Target, a bacterial lipocalin-like domain-containing protein: MNQASIQGSWTHSFEEDQGDVQVYRPTHSFAFPPARGRDTLEFGEGGELIKQVPGPDDRPRSLRGNWTALGMNRFRLEGTMDAPGQVIEVVEQTTSVLKIRKI

Starting minibinder: MHVLSRYFLEMLRAYLRGDDDRFMMYAYKVQDYVQDNPNLREEEREVLRASYRLWLLYAARKQREEEERRSGGGGRRRHQ

This is the structural model for those sequences.
């Protein structure tokens, strides 16, 4: 797949995490088992990034930021309160899975 | 036997019997355990992976049943 295919909404499938690799699945098509909440990353076409995290009282919090391609399967995620300037490496990406590593 | 292994075995038994209520009960127990115990041992992580795959099989089964119900015009049709 090419760089444009990370666009979309991806929800953390923490059950599949292995080592320092976090696994995400498509938010709207994957049958997630029940959980008290899950992080979601939405990569927009214009470099917009929306991160949803579980909030208190069952209400998710949305954090708005930007993503920038750095080349070599690396991306900088900016503007979130939880991870300023975080760089990630895409370890694997298909239409059904996004695996990332924080660097 | 680890607690998580026991929950998985009960999920598996419920899956094989078609006992949806019991399957869901143990699926919740697995999730609660994992979210309460973030530093799982590797053995526990293997069990979690197995339970996750079982969940996916269950979800696929339920999706097929729903599609057959809709295609059969009210859920009366057995498979052809």
């Amino acid at each position: 797949m090419n760089q444009a295919s990370i666009q979309g909404s991806w929800t953390h499938s923490f059950e599949e995490d292995q080592g320092d690799v976090q696994v995400y699945r498509p938010t709207h098509s994957f049958a997630f088992p029940p959980a008290r909440g899950r992080d979601t990353l939405e990569f927009g076409e214009g470099g917009e990034l929306i991160k949803q995290v579980p909030g208190p009282d069952d209400r998710p919090r949305s954090l708005r930021g930007n993503w920038t391609a750095l080349g070599m399967n690396r991306f900088r995620l900016e503007g979130t309160m939880d991870a300023p300037g975080q760089v990630i490496e895409v370890v694997e990406q298909t239409t059904s899975v996004l695996k990332i590593r924080k660097i | 036997m680890h607690v998580l292994s026991r929950y998985f075995l009960e999920m598996l038994r419920a899956y094989l019997r078609g006992d949806d209520d019991r399957f869901m009960m143990y699926a919740y127990k697995v999730q609660d355990y994992v979210q309460d115990n973030p530093n799982l041992r590797e053995e526990e992580r293997e069990v979690l992976r197995a339970s996750y795959r079982l969940w996916l099989l269950y979800a696929a089964r339920k999706q097929r049943e729903e599609e057959e119900r809709r295609s059969g015009g009210g859920g009366r049709r057995r498979h052809q």

All structures and outcomes described here were predicted rather than measured, and real binding may differ.

Round 1 made the substitutions D32Y/Y52L, and binding was predicted to be far poorer. In the starting binder, Asp32 on helix 2 formed a salt bridge with target Arg36, while Tyr52 on helix 3 hydrogen-bonded to target Ser13 and lay against Glu15, Glu16, Phe30 and Pro33. The variant could not be placed reliably on the target, and neither substitution could be blamed individually. The starting design remained the reference, the best design so far and the basis for the next round.

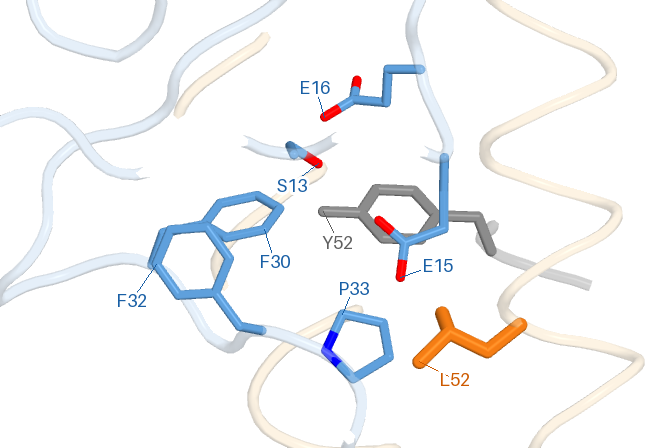
Y52L, with the old side chain in gray, the new one in orange, and target Ser13, Glu15, Glu16, Phe30, Phe32 and Pro33 in blue. Each close-up shows one of several predicted models, with close polar atoms joined by dashes; the text goes by what most predictions agree on, which may be fewer bonds.

In the S71R variant of round 2, predicted recognition of the target was about equal to that of the reference. Neither serine nor arginine at this helix 3 position kept in touch with the target, which probably explained the indifference. The substitution was not kept.

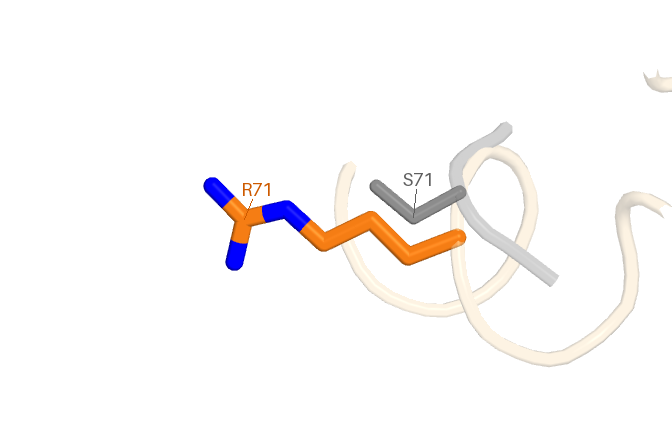
S71R, with no target residue close enough to be drawn.

When Q31Y was introduced in round 3, the modelled complex was tighter. Binder Gln31, on helix 2, had hydrogen-bonded to target Glu15 and rested on Pro33 and Pro34. Tyrosine kept these contacts and also reached target Phe14 and Ala35, although binder Gln35 lost touch with Phe14. The ring seemed to cover more nonpolar surface while still offering the glutamate a hydrogen-bond donor. This variant became the reference.

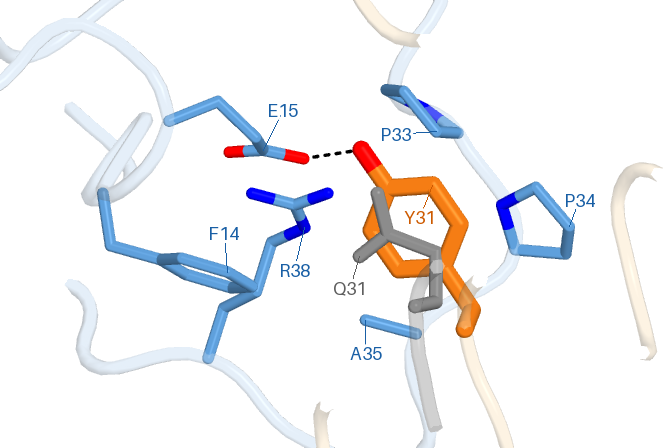
Q31Y with target Phe14, Glu15, Pro33, Pro34, Ala35 and Arg38.

Engineered into the reference in round 4, D36Q greatly loosened predicted binding. Binder Asp36, on helix 2, had formed a salt bridge with target Arg36, whereas the neutral glutamine found no lasting partner. The pose also shifted: binder Tyr31 left target Glu15 and Pro33 and met Arg36, while binder Met24 and Tyr28 picked up target Pro34 and Ala35, respectively. The negative charge apparently helped hold the helix in register, and Asp36 was retained.

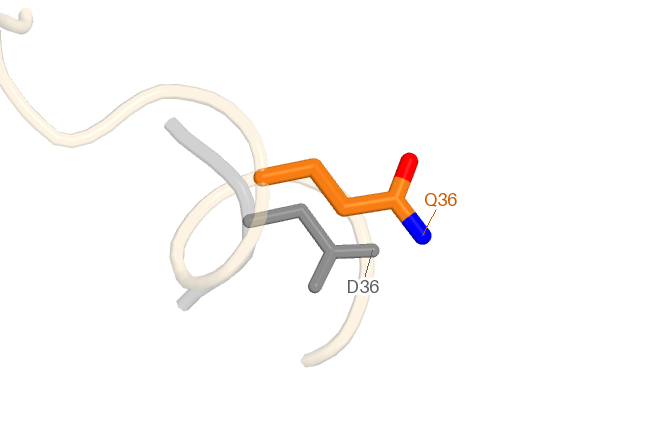
D36Q, with the old binder laid onto the new pose and no target residue near enough to be drawn.

With M25R/S71R made in round 5, binding was expected to be better, and both substitutions were carried forward. Neither binder position 25 on helix 2 nor position 71 on helix 3 engaged the target consistently, before or after, so the contacts did not explain the gain. S71R alone had made little difference in an earlier design, which hinted at a role for M25R, but that substitution was not tested alone.

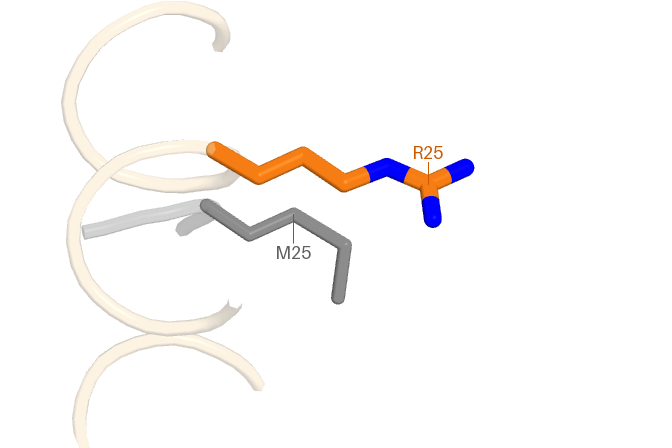
M25R, with no target residue within drawing distance.

In the Y31L variant of round 6, computed recognition was far poorer than in the reference. Binder Tyr31 had spanned target Phe14, Glu15 and the loop from Pro33 to Ala35, but with leucine no dependable arrangement of the complex emerged. Leucine is shorter and its side chain cannot hydrogen-bond to Glu15, suggesting that hydrophobicity alone was not enough here. Tyrosine stayed.

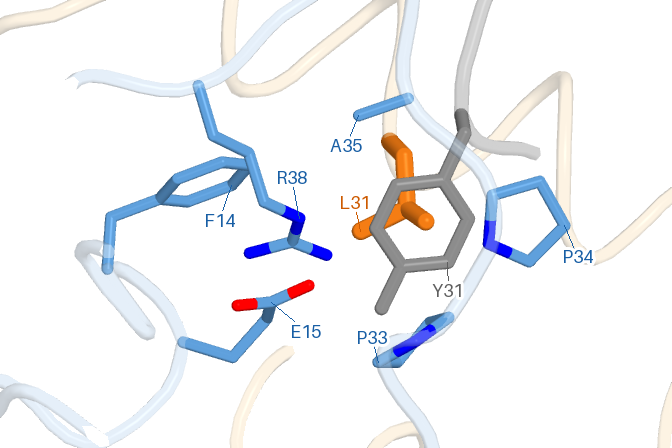
Y31L with target Phe14, Glu15, Pro33, Pro34, Ala35 and Arg38.

When Y52F was introduced in round 7, the predicted complex was tighter. In the reference, binder Tyr52 hydrogen-bonded to target Ser13 and Glu16 and leaned on Glu15, Glu16 and Pro33. Phenylalanine gave up the hydrogen bonds, kept the packing and added target Phe30. Binder Leu56 also met Phe30, while binder Ala27 left target Pro34. The site appeared to value the ring more than the hydroxyl, whose hydrogen bonds may not have repaid the cost of taking it out of water. Y52F joined the reference.

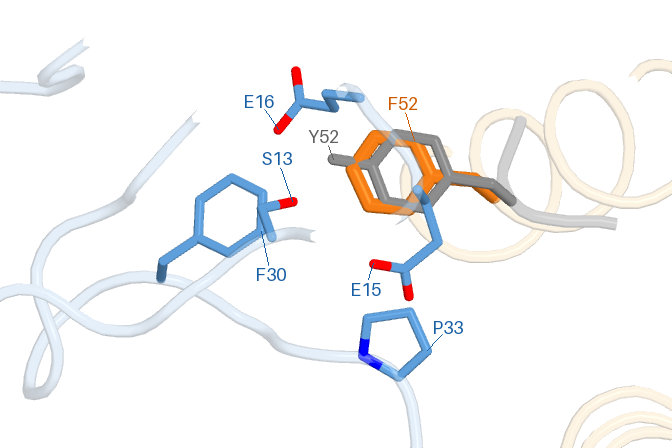
Y52F with target Ser13, Glu15, Glu16, Phe30 and Pro33.

Built into the reference in round 8, L48R sharply loosened modelled binding. Binder Leu48, on helix 3, had sat against target Glu15. Despite its complementary charge, arginine formed no stable contact, and binder Tyr31 lost both its hydrogen bond and its packing with that glutamate. A compact leucine may have helped seat Glu15 against Tyr31, and it was retained.

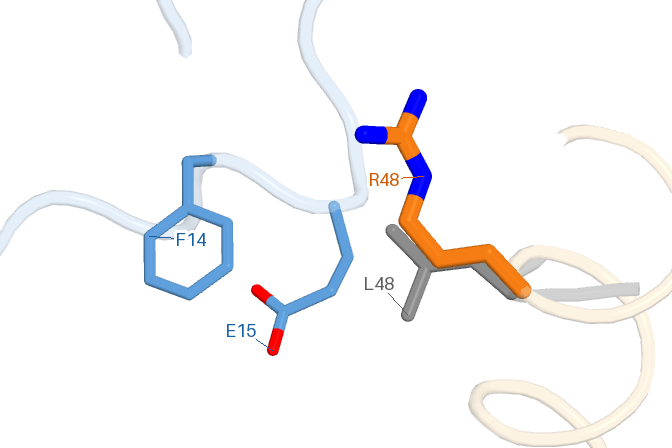
L48R with target Phe14 and Glu15.

With Y31Q made in round 9, binding was predicted to be poorer. The restored glutamine still hydrogen-bonded to target Glu15 but packed only against Pro34. Binder Met24 and Ala27 gained contact with target Pro34, and binder Asp32 gained a backbone hydrogen bond with target Arg36, yet these apparently did not replace the broad coverage of the ring. The result agreed with round 3, and Tyr31 stayed.

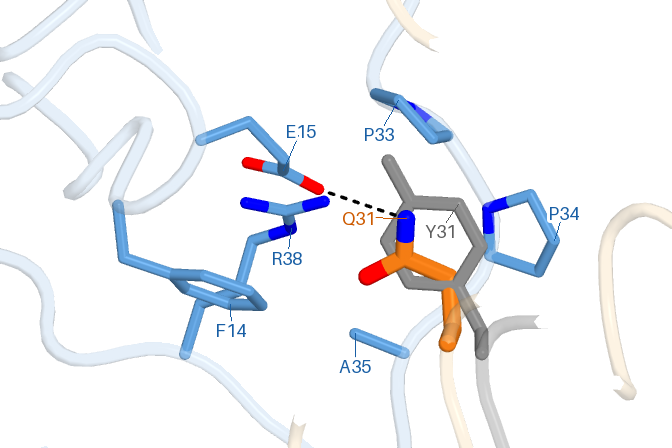
Y31Q with target Phe14, Glu15, Pro33, Pro34, Ala35 and Arg38.

In the R49V variant of round 10, predicted recognition roughly matched that of the reference. Binder Arg49, on helix 3, only grazed target Glu15, and valine did the same. The positive charge therefore seemed to contribute little, even near an acidic residue. The reference was unchanged.

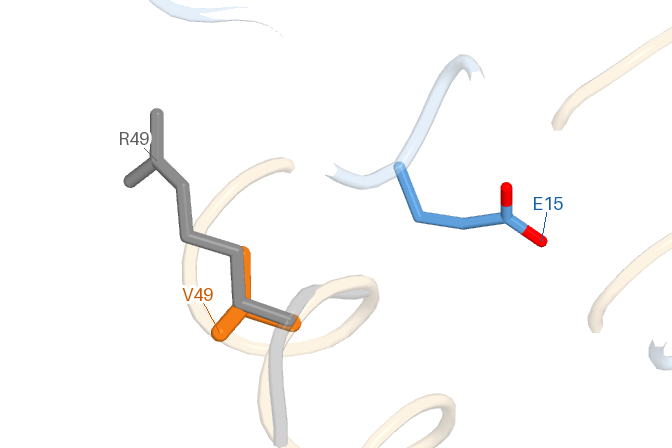
R49V with target Glu15.

When V34M was introduced in round 11, the computed complex was weaker. Binder Val34, on helix 2, made only glancing contact with target Phe14, whereas the longer methionine settled against it. The contacts did not account for the loss, but they showed that extra packing did not guarantee improvement. Valine was kept.

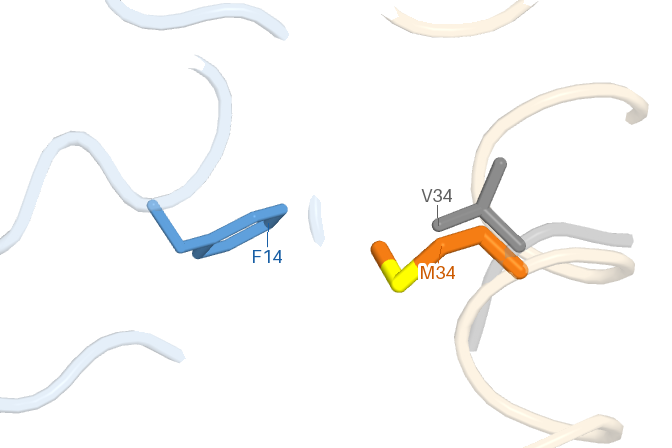
V34M with target Phe14.

Engineered into the reference in round 12, D32Y greatly loosened predicted binding. Tyrosine lay against target Arg36 but could not reproduce the salt bridge of binder Asp32, and binder Tyr31 lost its hydrogen bond to target Glu15. Charge pairing seemed to matter more than bulk here. The substitution, which may also have contributed to the outcome of round 1, was dropped.

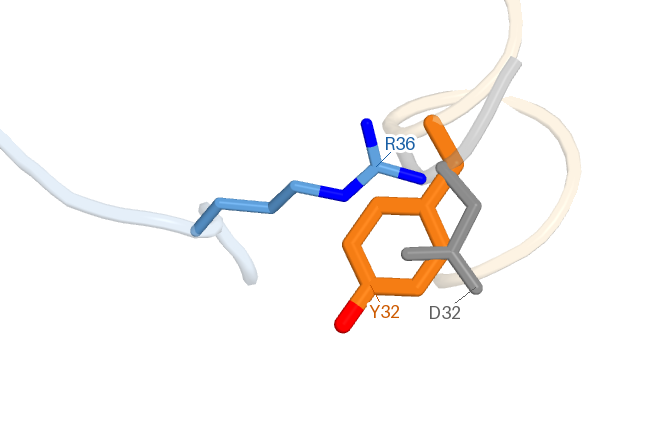
D32Y with target Arg36.

With Y31R made in round 13, binding was expected to be poorer. Arginine kept the contacts with target Pro34 and Ala35 but lost Phe14, Glu15 and Pro33, and it brought a positive charge close to target Arg36. Binder Gln35 traded target Ala35 for Phe14, and binder Ala27 regained target Pro34. Reduced coverage and charge repulsion were both plausible causes, and the reference stood.

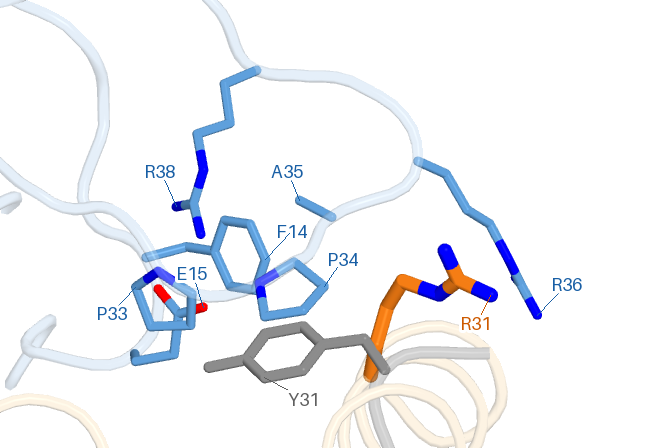
Y31R with target Phe14, Glu15, Pro33, Pro34, Ala35, Arg36 and Arg38.

In the F52K variant of round 14, modelled recognition was far poorer than in the reference. Binder Phe52 had nestled among target Glu15, Glu16, Phe30 and Pro33, and the lysine variant had no well-defined placement. Although the glutamates might have seemed to invite a positive charge, the site apparently preferred a flat, nonpolar ring. Phenylalanine was retained.

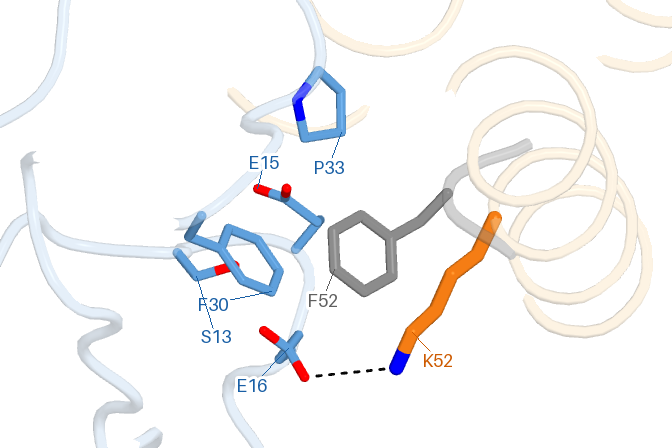
F52K with target Ser13, Glu15, Glu16, Phe30 and Pro33.

When R49H/W55F was introduced in round 15, the predicted strength of the complex was about the same. Binder Trp55, on helix 3, had hydrogen-bonded to the backbone of target Ala31 and covered Phe32, Pro33 and Pro34. Phenylalanine lost that bond but packed along the same stretch. Binder His49 hydrogen-bonded to the backbone of target Glu15, a residue the arginine had only brushed, and binder Ala27 touched target Pro34. The substitutions may each have been neutral or may have offset one another, and neither was kept.

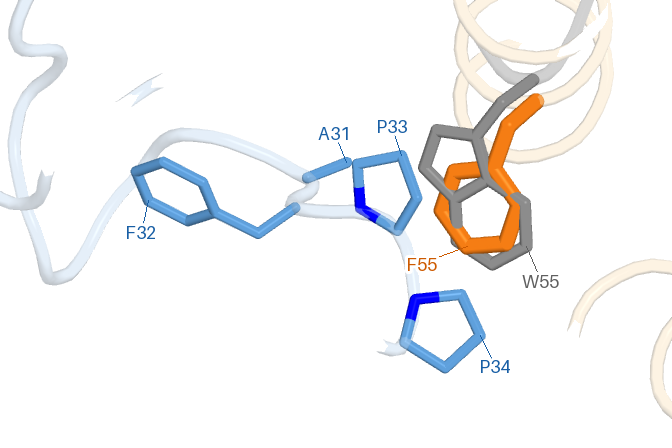
W55F with target Ala31, Phe32, Pro33 and Pro34.

Placed in the reference in round 16, L48Y severely loosened computed binding. Where binder Leu48 had fitted against target Glu15, tyrosine left the complex without a trustworthy structure. Together with L48R, this suggested that the position had little tolerance for larger, more polar side chains. Leucine stayed.

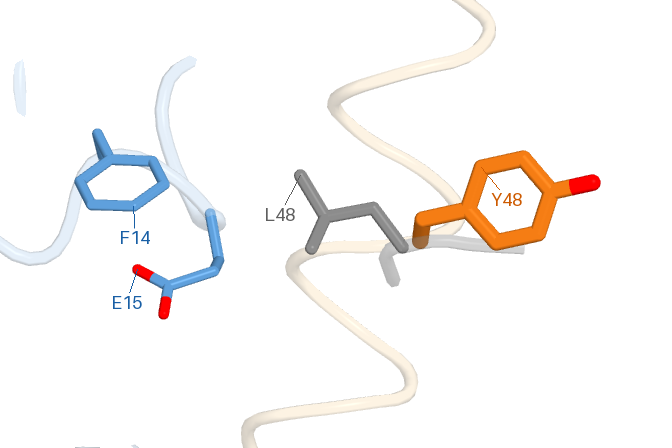
L48Y, with the variant laid onto the earlier design's pose beside target Phe14 and Glu15.

With Q35E made in round 17, binding was predicted to be far poorer. Binder Gln35, on helix 2, had rested on target Ala35 and Arg36 and hydrogen-bonded to the Arg36 backbone. Glutamate kept only the packing with Arg36, and binder Asp36 lost its salt bridge to that residue. A carboxylate cannot donate a hydrogen bond as an amide can, and another acid beside binder Asp32 and Asp36 may also have crowded like charges. Glutamine was retained.

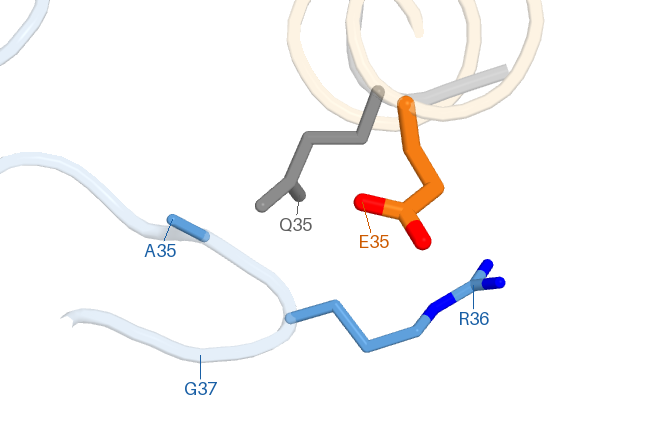
Q35E with target Ala35, Arg36 and Gly37.

In the D36A/R45P variant of round 18, predicted recognition was poorer than in the reference. Alanine removed the salt bridge to target Arg36, and proline removed the faint contacts of binder Arg45, on helix 3, with target Phe14 and Asp17. Binder Arg41 gained contact with target Phe14, and binder Trp55 gained a hydrogen bond to the backbone of target Phe32. The lost charge echoed round 4, and proline can disturb a helix, but the two effects could not be separated. Neither substitution was adopted.

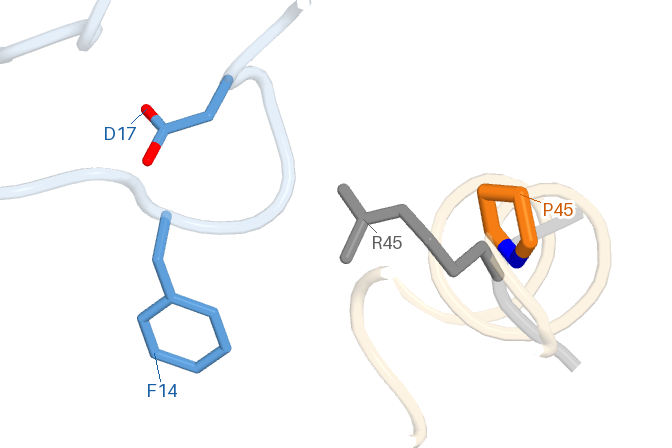
R45P with target Phe14 and Asp17.

The best design overall was the reference set in round 7, carrying M25R/Q31Y/Y52F/S71R. It was predicted to bind far better than the starting design, and its interface was modelled with confidence.

Final sequence: MHVLSRYFLEMLRAYLRGDDDRFMRYAYKVYDYVQDNPNLREEEREVLRASFRLWLLYAARKQREEEERRRGGGGRRRHQ

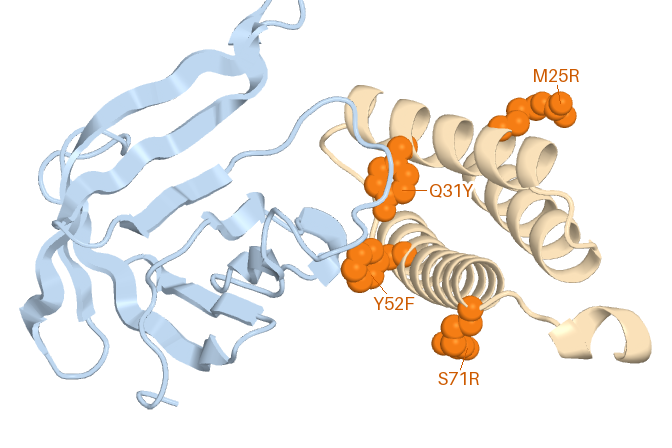
The whole final complex, with the target in pale blue, the binder in pale orange, and the side chains that differ from the start as orange spheres.

Taken together, the predictions favored a binder whose helices 2 and 3 covered the target's helical Phe14 to Glu16 and its loop from Phe30 to Arg36. Binder position 31 did best with tyrosine, which combined broad packing with a hydrogen bond to target Glu15, and position 52 with the nonpolar ring of phenylalanine. Binder Tyr28, Trp55 and Leu56 completed the cover over the loop, with phenylalanine tolerated at 55 when accompanied by R49H. Target Arg36 was best served by aspartates at binder positions 32 and 36 and a neutral glutamine at 35 for its backbone, while target Glu15 was best met by a compact leucine at binder position 48. Binder Arg25 and Arg71 helped as a pair for no evident structural reason, and position 49 was permissive.

The predictions disfavored removing either aspartate, adding an acid at binder position 35, replacing the rings at 31 or 52, and enlarging the side chains at 34 or 48. They also argued against placing a positive charge at binder position 31, 48 or 52 merely because a target glutamate lay nearby.